Researcher: The target is a HEAT repeat domain-containing protein from Sulfolobaceae, possibly just one domain: MEEKERVLSDLRELRVKSEDLFRYLQSDDKDIKHEAWVTAEKLIRSGKLELQPLLCFPDHGTRYRVWNLIPDLSNVKREVIISGIPCFLELLQDKDVNVRRLSWYVTLPKLLSYVNLADVKMLTDYCREVATGEWKDLLDETCREIQD

The starting minibinder is: SKLRRLMREIVEMVRDAQENPDIYLDILDLLEEGFDLVKNELKNEGFDVDTDLMDELDELREKMEKAESDEEAVEIFYEFLDRVEEALDERER

Structure prediction before any mutation:
């Protein structure tokens, strides 16, 4: 049995320790990384995976998905979420334009009750920088509303 | 419309991901995010009362998740976007 197929099977069957799951979430193999996220989301939603270590996760794609999931979670303490807010704010400045655009357009509106708006206002140039092309119309409302 | 512009930007993100496999969000992750974005915006525009449409979109999501390749998943996603475009056209009449 190939190691990749064993890893995918273990992920699909939820036979994975947190340490291994965190490694798989950073895999260069896109199939493993994707399946690791599918598994991680299931475990987060069911309360079987601690959220705190994921709030500042090194892989920014995974970090984005964690923060975008948070508004759906009912069993997470507010102080835990707030402790990670600086790591979310890094996504508003991310070098990957897709991560940055989605963080401004999708995720930030869902997290307004957790963020300090003054800190977000300091970052609006990052919003405007990616509000180009067809994104200009989509982000114009967001970048403008925060400005004031 | 805002939804049409969103759909065009999602298409651009998917094309960028097909050409650059080293981006942070994988192609399959982008497709799932794109589906969620469009479906949420459809709900904001009141399309969720059309249960036949919502069921069709959910079936396309399931088909996309069962795709055997990135190419197949992308094709199903474009089918989903085409169905949304059709629904928008119908409302505008």
């Amino acid at each position: 049995m190939e190691e990749k197929e064993r890893v995918l099977s273990d992920l699909r069957e939820l036979r994975v320790k947190s340490e291994d799951l965190f490694r798989y979430l950073q895999s260069d193999d896109k199939d493993i990384k994707h399946e690791a996220w599918v598994t991680a989301e299931k475990l987060i939603r069911s309360g079987k995976l601690e959220l705190q270590p994921l709030l500042c996760f090194p892989d920014h794609g995974t970090r984005y998905r964690v923060w975008n999931l948070i508004p759906d979670l009912s069993n997470v303490k507010r102080e835990v979420i707030i402790s990670g807010i600086p790591c979310f704010l890094e996504l508003l400045q991310d070098k990957d334009v897709n991560v940055r655009r989605l963080s401004w357009y999708v995720t930030l509106p869902k997290l307004l009750s957790y963020v300090n708006l003054a800190d977000v206002k300091m970052l609006t140039d990052y919003c405007r920088e990616v509000a180009t092309g067809e994104w200009k119309d989509l982000l114009d409302e967001t970048c403008r509303e925060i400005q004031d | 419309s805002k939804l049409r512009r969103l759909m065009r930007e999602i298409v651009e993100m998917v094309r960028d991901a097909q050409e650059n496999p080293d981006i942070y969000l994988d192609i399959l992750d982008l497709l799932e995010e794109g589906f969620d974005l469009v479906k949420n915006e459809l709900k904001n525009e009141g399309f969720d009362v059309d249960t036949d449409l919502m069921d069709e979109l959910d079936e396309l999501r399931e088909k996309m998740e069962k795709a055997e390749s990135d190419e197949e998943a992308v094709e199903i996603f474009y089918e989903f976007l085409d169905r949304v475009e059709e629904a928008l056209d119908e409302r505008e009449r």

Modeller: Nothing here is measured; all structures and effects on binding are computed predictions.

Researcher: In the binder's second helix, Glu32 only grazes target His34. Does E32D make the association less stable?

Modeller: No, it is predicted to become more stable, making this variant the current lead. Asp32 hydrogen-bonds to target His34 and forms a salt bridge with Arg65. The shorter side chain probably places its charge better.

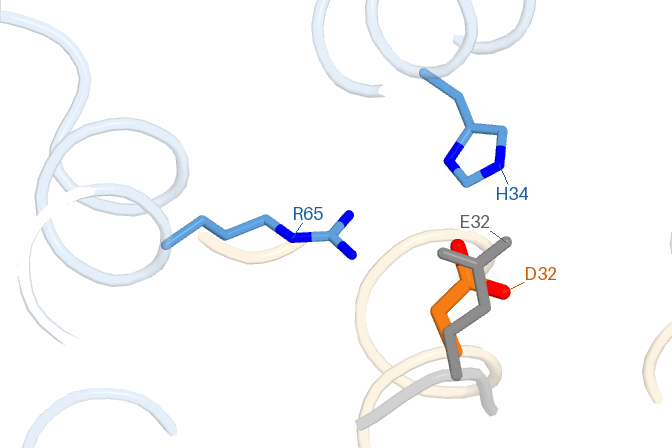
E32D beside target His34 and Arg65, with the old side chain gray, the new one orange and target residues blue. Throughout, dashed lines are the polar contacts of just the one model drawn; only those that persist from model to model count as bonds in the text.

Researcher: Next door, binder Glu33 hydrogen-bonds to target Tyr64 and Asn68. True or false: with E33S, it no longer binds as well.

Modeller: True, predicted binding is weaker, so Glu33 stays. No reliable pose emerges; serine may be too short to reach those partners.

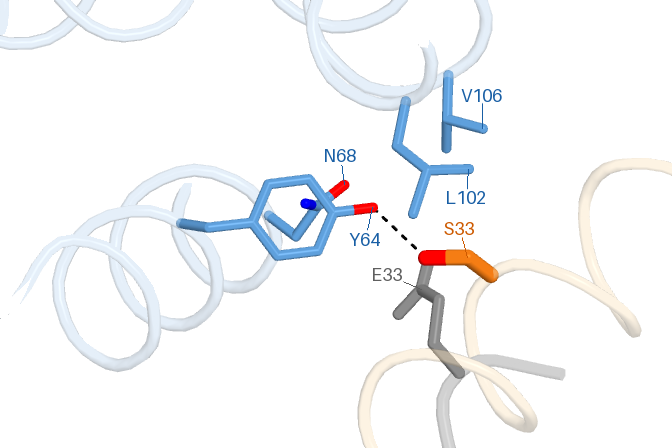
E33S with target Tyr64, Asn68, Leu102 and Val106.

Researcher: Leu6, in the binder's first helix, brushes target Tyr105. Asp29, in its second, bonds with target His34 and Arg65. Is L6F/D29T worth synthesizing for tighter binding?

Modeller: Likely so, by the predictions, and both swaps carry forward. Phe6 packs against target Tyr105 and Leu138, while Thr29 replaces the salt bridge to target Arg65 with a hydrogen bond. The ring may fill hydrophobic space, but this pair cannot separate the contributions.

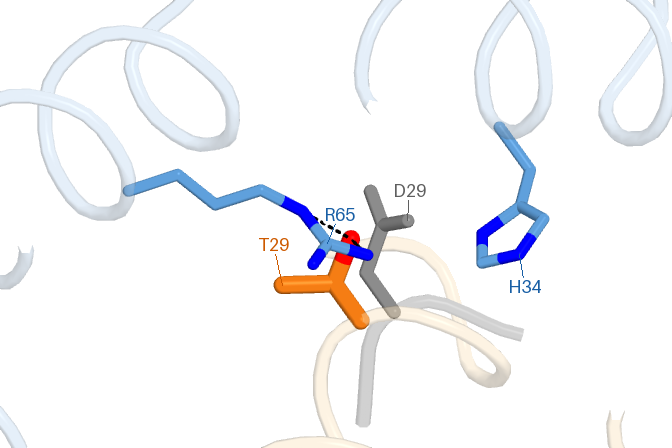
D29T with target His34 and Arg65.

Researcher: Arg8, in the binder's first helix, forms a salt bridge with target Glu134. Predict the consequence of R8Y for engagement.

Modeller: Probably much weaker engagement, with no dependable pose computed. Tyrosine lacks the positive charge that seems to matter here.

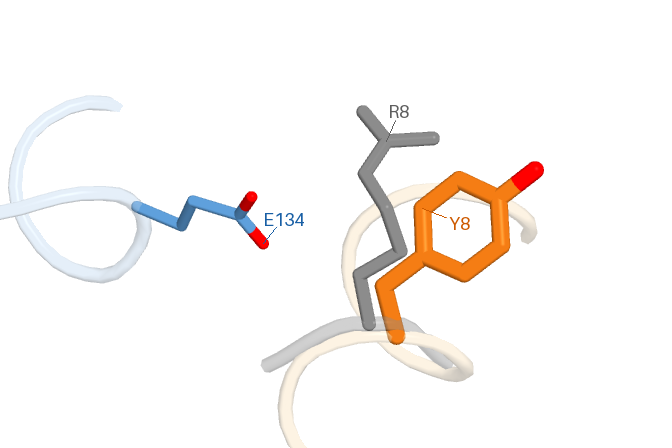
R8Y with target Glu134.

Researcher: The binder's first-helix Ala17 skims target Asn98, and its loop residue Tyr24 contacts target His60, Asp94, Lys95 and Asp96. Does A17D/Y24N compromise binding?

Modeller: Yes, severely in the prediction, and the placement becomes uncertain. Added charge at 17 or the lost ring contacts could be responsible.

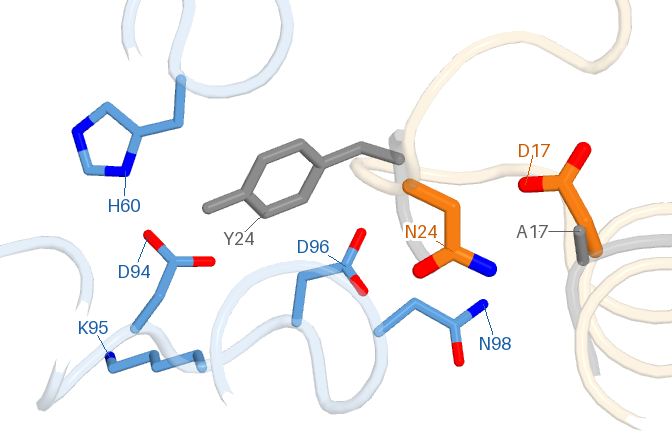
A17D/Y24N with target His60, Asp94, Lys95, Asp96 and Asn98.

Researcher: So binder Tyr24 keeps those contacts, and Thr29 its bond to target Arg65. Would Y24P/T29D be a gain or a loss?

Modeller: A predicted gain, and this becomes the current lead. The binder shifts: Pro24 rests on target Asp96 and makes a backbone hydrogen bond to target Lys33, while Asp29 regains its salt bridge. Proline may stiffen the loop, though neither swap can take sole credit.

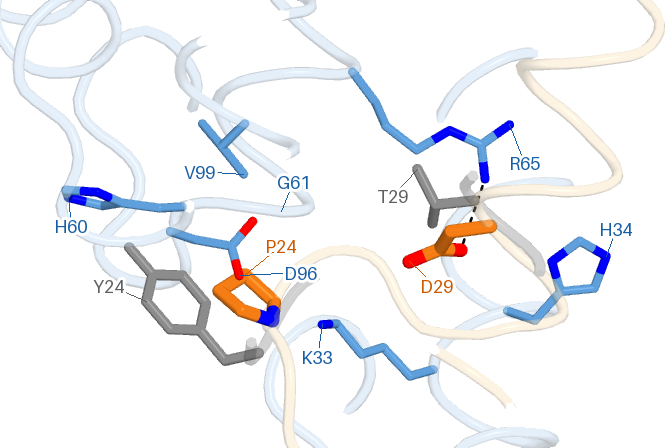
Y24P/T29D with target Lys33, His34, His60, Gly61, Arg65, Asp96 and Val99.

Researcher: Does P24A, replacing that proline beside target Lys33 and Asp96, make the association less stable?

Modeller: Yes, modelled stability falls. Ala24 still touches target Asp96, but binder Leu25 leaves target Gly61 and Val99 for Arg65. Proline stays, and may help position its neighbor.

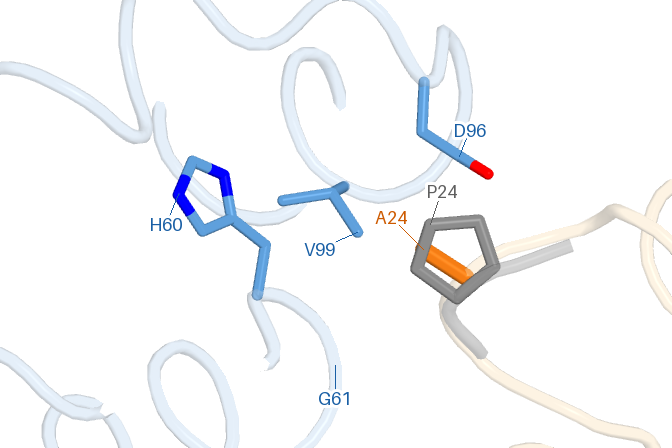
P24A with target His60, Gly61, Asp96 and Val99.

Researcher: Binder Phe6 now touches target Leu102, Tyr105, Val106, Trp135 and Leu138. On the same binder helix, Met13 meets target Asn98, Leu102 and Trp135. True or false: F6P/M13K binds less well than the current lead.

Modeller: True, far less well by prediction, with no convincing pose. Proline could disrupt the helix, and lysine brings charge to a largely hydrophobic patch; either might suffice.

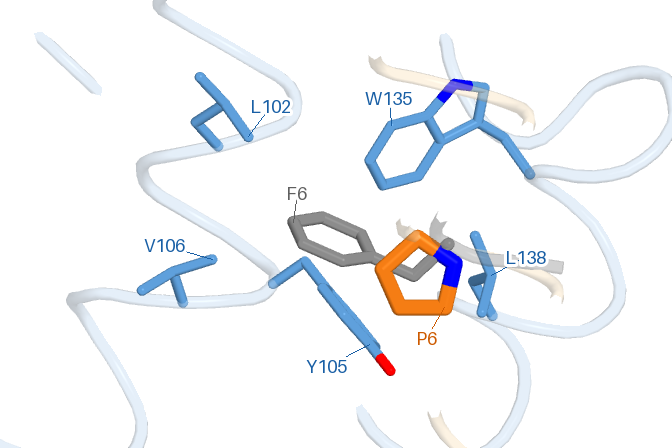
F6P, with the variant laid onto the earlier pose, beside target Leu102, Tyr105, Val106, Trp135 and Leu138.

Researcher: In that same patch, is F6L alone worth synthesizing for tighter binding?

Modeller: No, it is expected to bind worse. Leu6 keeps only target Tyr105 and Leu138. This reversal isolates phenylalanine's benefit, which probably comes from its broader surface.

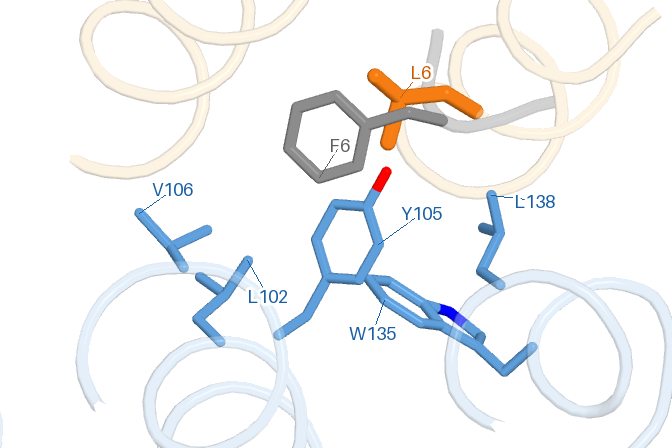
F6L with target Leu102, Tyr105, Val106, Trp135 and Leu138.

Researcher: Leu30, in the binder's second helix, hardly reaches target Asn98. What do you predict for engagement with L30Y?

Modeller: Much weaker predicted engagement, without a trustworthy pose. That faint contact doesn't explain it; perhaps tyrosine crowds the interface or the binder's own core.

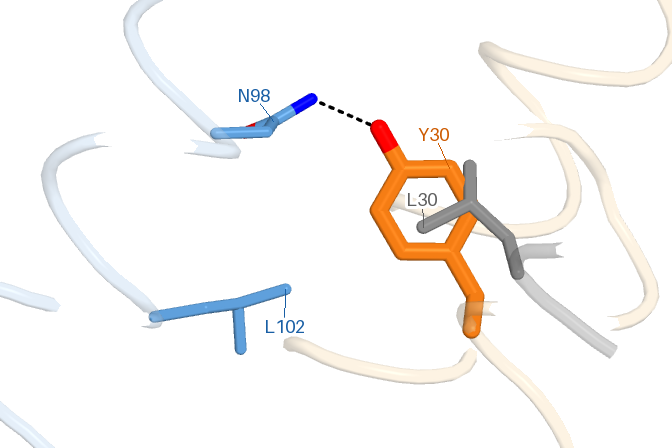
L30Y with target Asn98 and Leu102.

Researcher: Binder Phe6 still covers its hydrophobic patch, and Glu33 contacts target Tyr64, Arg65 and Asn68. Does F6V/E33T compromise binding?

Modeller: Yes, the predicted loss is large. Val6 reaches only target Tyr105 and Leu138, and Thr33 exchanges the polar contacts for packing against target Leu102 and Val106. Both side chains may be too short, consistent with the earlier single swaps.

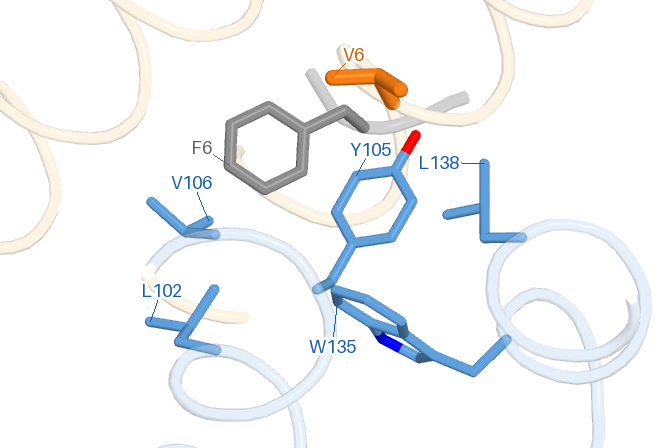
F6V with target Leu102, Tyr105, Val106, Trp135 and Leu138.

Researcher: Asp26, in the binder's loop, lies against target Lys30. Is D26N a gain or a loss?

Modeller: A computed gain, so it joins the current lead. Asn26 lies against the same lysine, and the contacts don't explain why removing the charge helps.

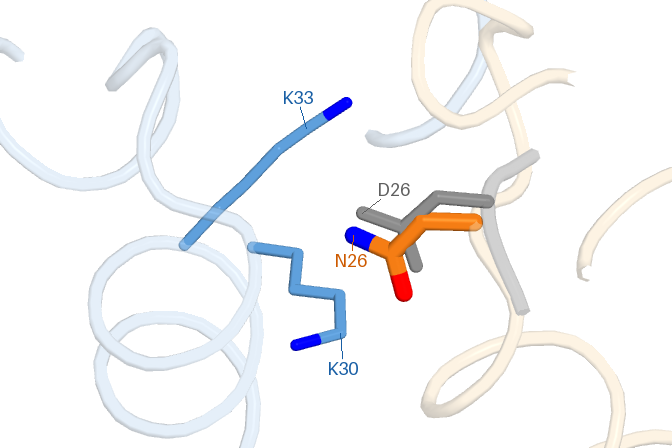
D26N with target Lys30 and Lys33.

Researcher: Besides that Asn26 contact, the binder's first-helix Lys2 forms a salt bridge with target Glu141. Does K2A/N26I destabilize the association?

Modeller: Yes, it is predicted to be far less stable, and no clear pose emerges. The lost charge pair, a hydrophobic residue in a polar setting, or both could be responsible.

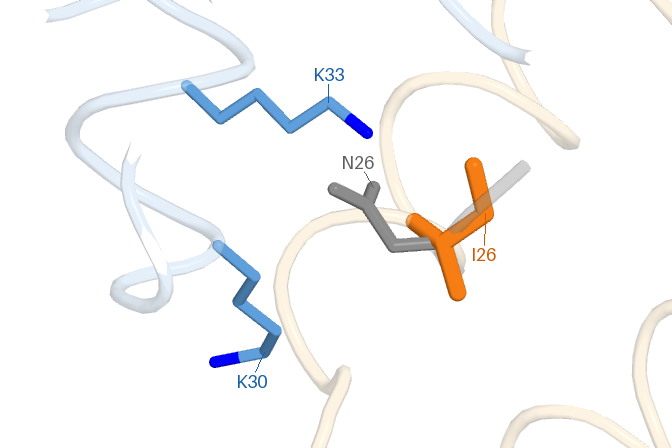
N26I, with the variant laid onto the earlier pose, beside target Lys30 and Lys33.

Researcher: Ile23, in the binder's loop, lightly brushes target Asp96 and Asn98. True or false: I23S weakens binding.

Modeller: False; predicted binding improves, and the swap is kept. Ser23 makes no lasting target contact, but binder Leu25 gains target Asn98 and binder Arg5 pairs with target Glu134, while a few other contacts disappear. The benefit may be indirect, through how the loop settles.

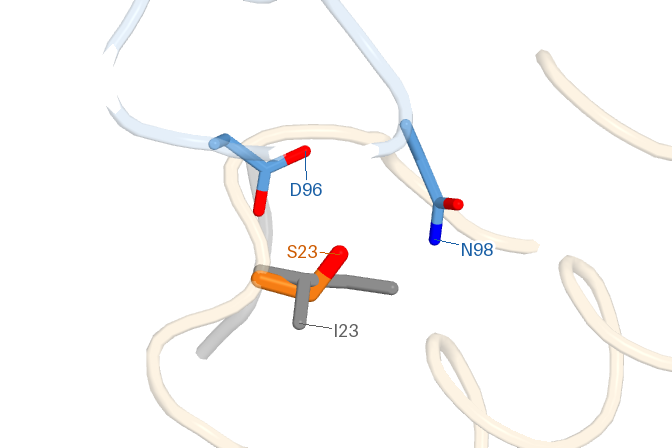
I23S with target Asp96 and Asn98.

Researcher: That first-helix Arg5 now pairs with target Glu134 and Asp137 and touches Leu138. Is R5K worth making for tighter binding?

Modeller: Probably not; predicted binding looks unchanged, so arginine stays. Lys5 touches all three and keeps the salt bridge to target Asp137, suggesting that either positive side chain serves.

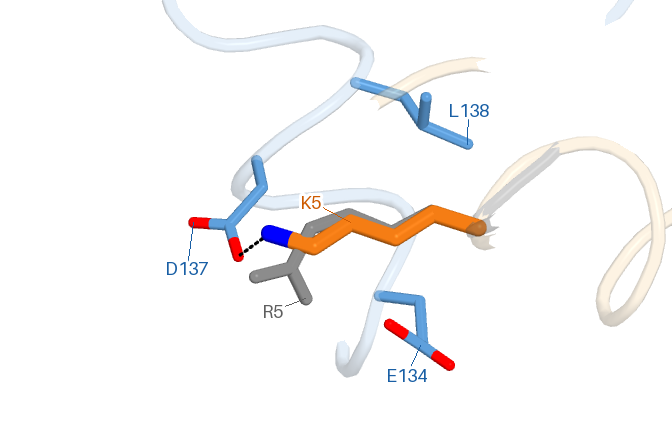
R5K with target Glu134, Asp137 and Leu138.

Researcher: Binder Ala17 now has no persistent target contact. Predict what A17G does to engagement.

Modeller: Engagement is expected to be much weaker. Gly17 grazes target Asn98; among other rearrangements, binder Arg5 loses its bridge to target Glu134, and binder Phe6 loses target Trp135. Glycine may loosen the helix that carries both.

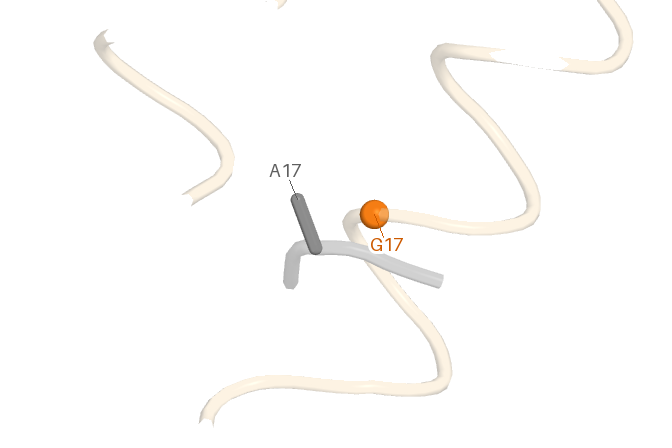
A17G, with no target residue close enough to be drawn.

Researcher: Beside it, binder Asp16 sits near target Asp96, another negative charge. Does D16I compromise binding?

Modeller: Yes, according to the prediction. Ile16 packs against target Val97, but binder Arg5 loses its contacts with target Glu134 and Leu138, and binder Pro24 loses target Val99. Those losses may outweigh any relief from repulsion.

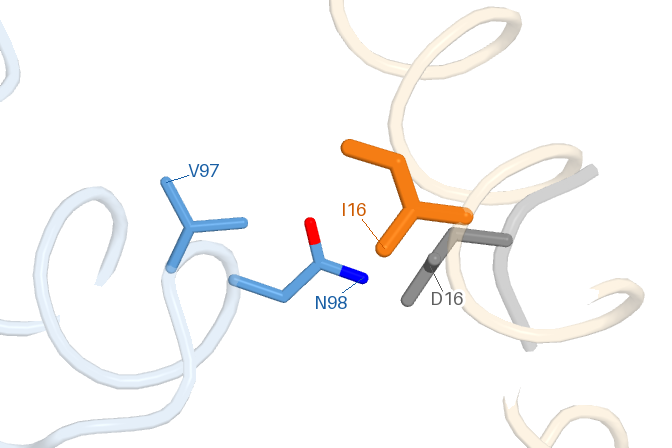
D16I with target Val97 and Asn98.

Researcher: Binder Met13 still rests on target Asn98, Leu102 and Trp135. Would M13Y be a gain or a loss?

Modeller: A large predicted loss. Tyr13 touches the same residues, and binder Arg5 loses its bridge to target Glu134. R5K tolerates losing that bridge, so the contacts explain little. Flexible methionine may simply fit better than a rigid ring.

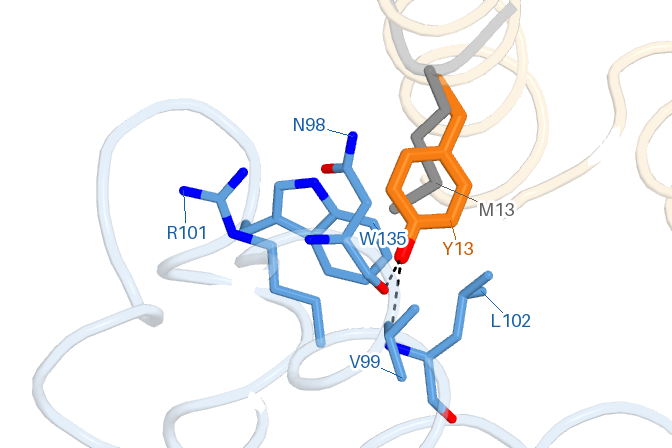
M13Y with target Asn98, Val99, Arg101, Leu102 and Trp135.

Researcher: Which design is best overall?

Modeller: The one carrying L6F/I23S/Y24P/D26N/E32D, which has a confidently modelled interface and is predicted to bind far better than the start: SKLRRFMREIVEMVRDAQENPDSPLNILDLLDEGFDLVKNELKNEGFDVDTDLMDELDELREKMEKAESDEEAVEIFYEFLDRVEEALDERER

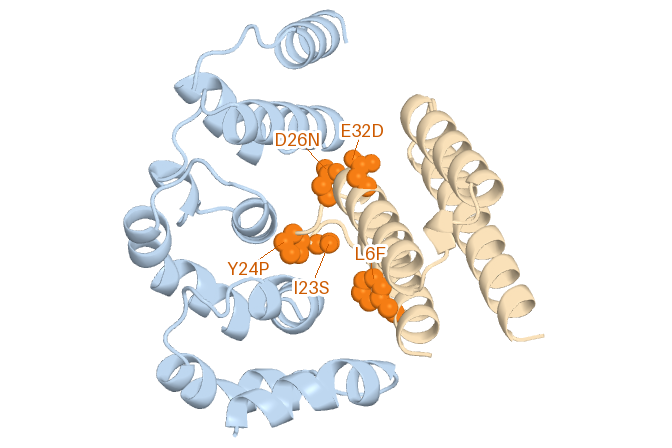
The final complex, with the target pale blue, the binder pale orange and side chains that differ from the start as orange spheres.

Researcher: What does this target want from a binder?

Modeller: On the binder's first helix, the predictions favor a broad aromatic Phe6 against target Tyr105 and Trp135, and a flexible Met13 against target Leu102 and Trp135. Binder Glu9, never varied, hydrogen-bonds to that tryptophan. Positive side chains at binder positions 2, 5 and 8 meet the target's acidic Glu141, Asp137 and Glu134.

In the binder's loop, they favor small, polar Ser23, rigid Pro24 and neutral Asn26, with Leu25 against target Asn98 and Val99. On the second helix, they favor a long, acidic Glu33 reaching target Tyr64, Arg65 and Asn68, alongside binder Asp29 at target His34 and Arg65. Aspartate is also preferred to glutamate at 32, although its contacts don't persist in the final model.

They argue against shrinking binder residues 6 or 33, putting tyrosine at 8, 13 or 30, isoleucine at 16, or glycine at 17. Even positions with almost no target contact can matter greatly to predicted binding.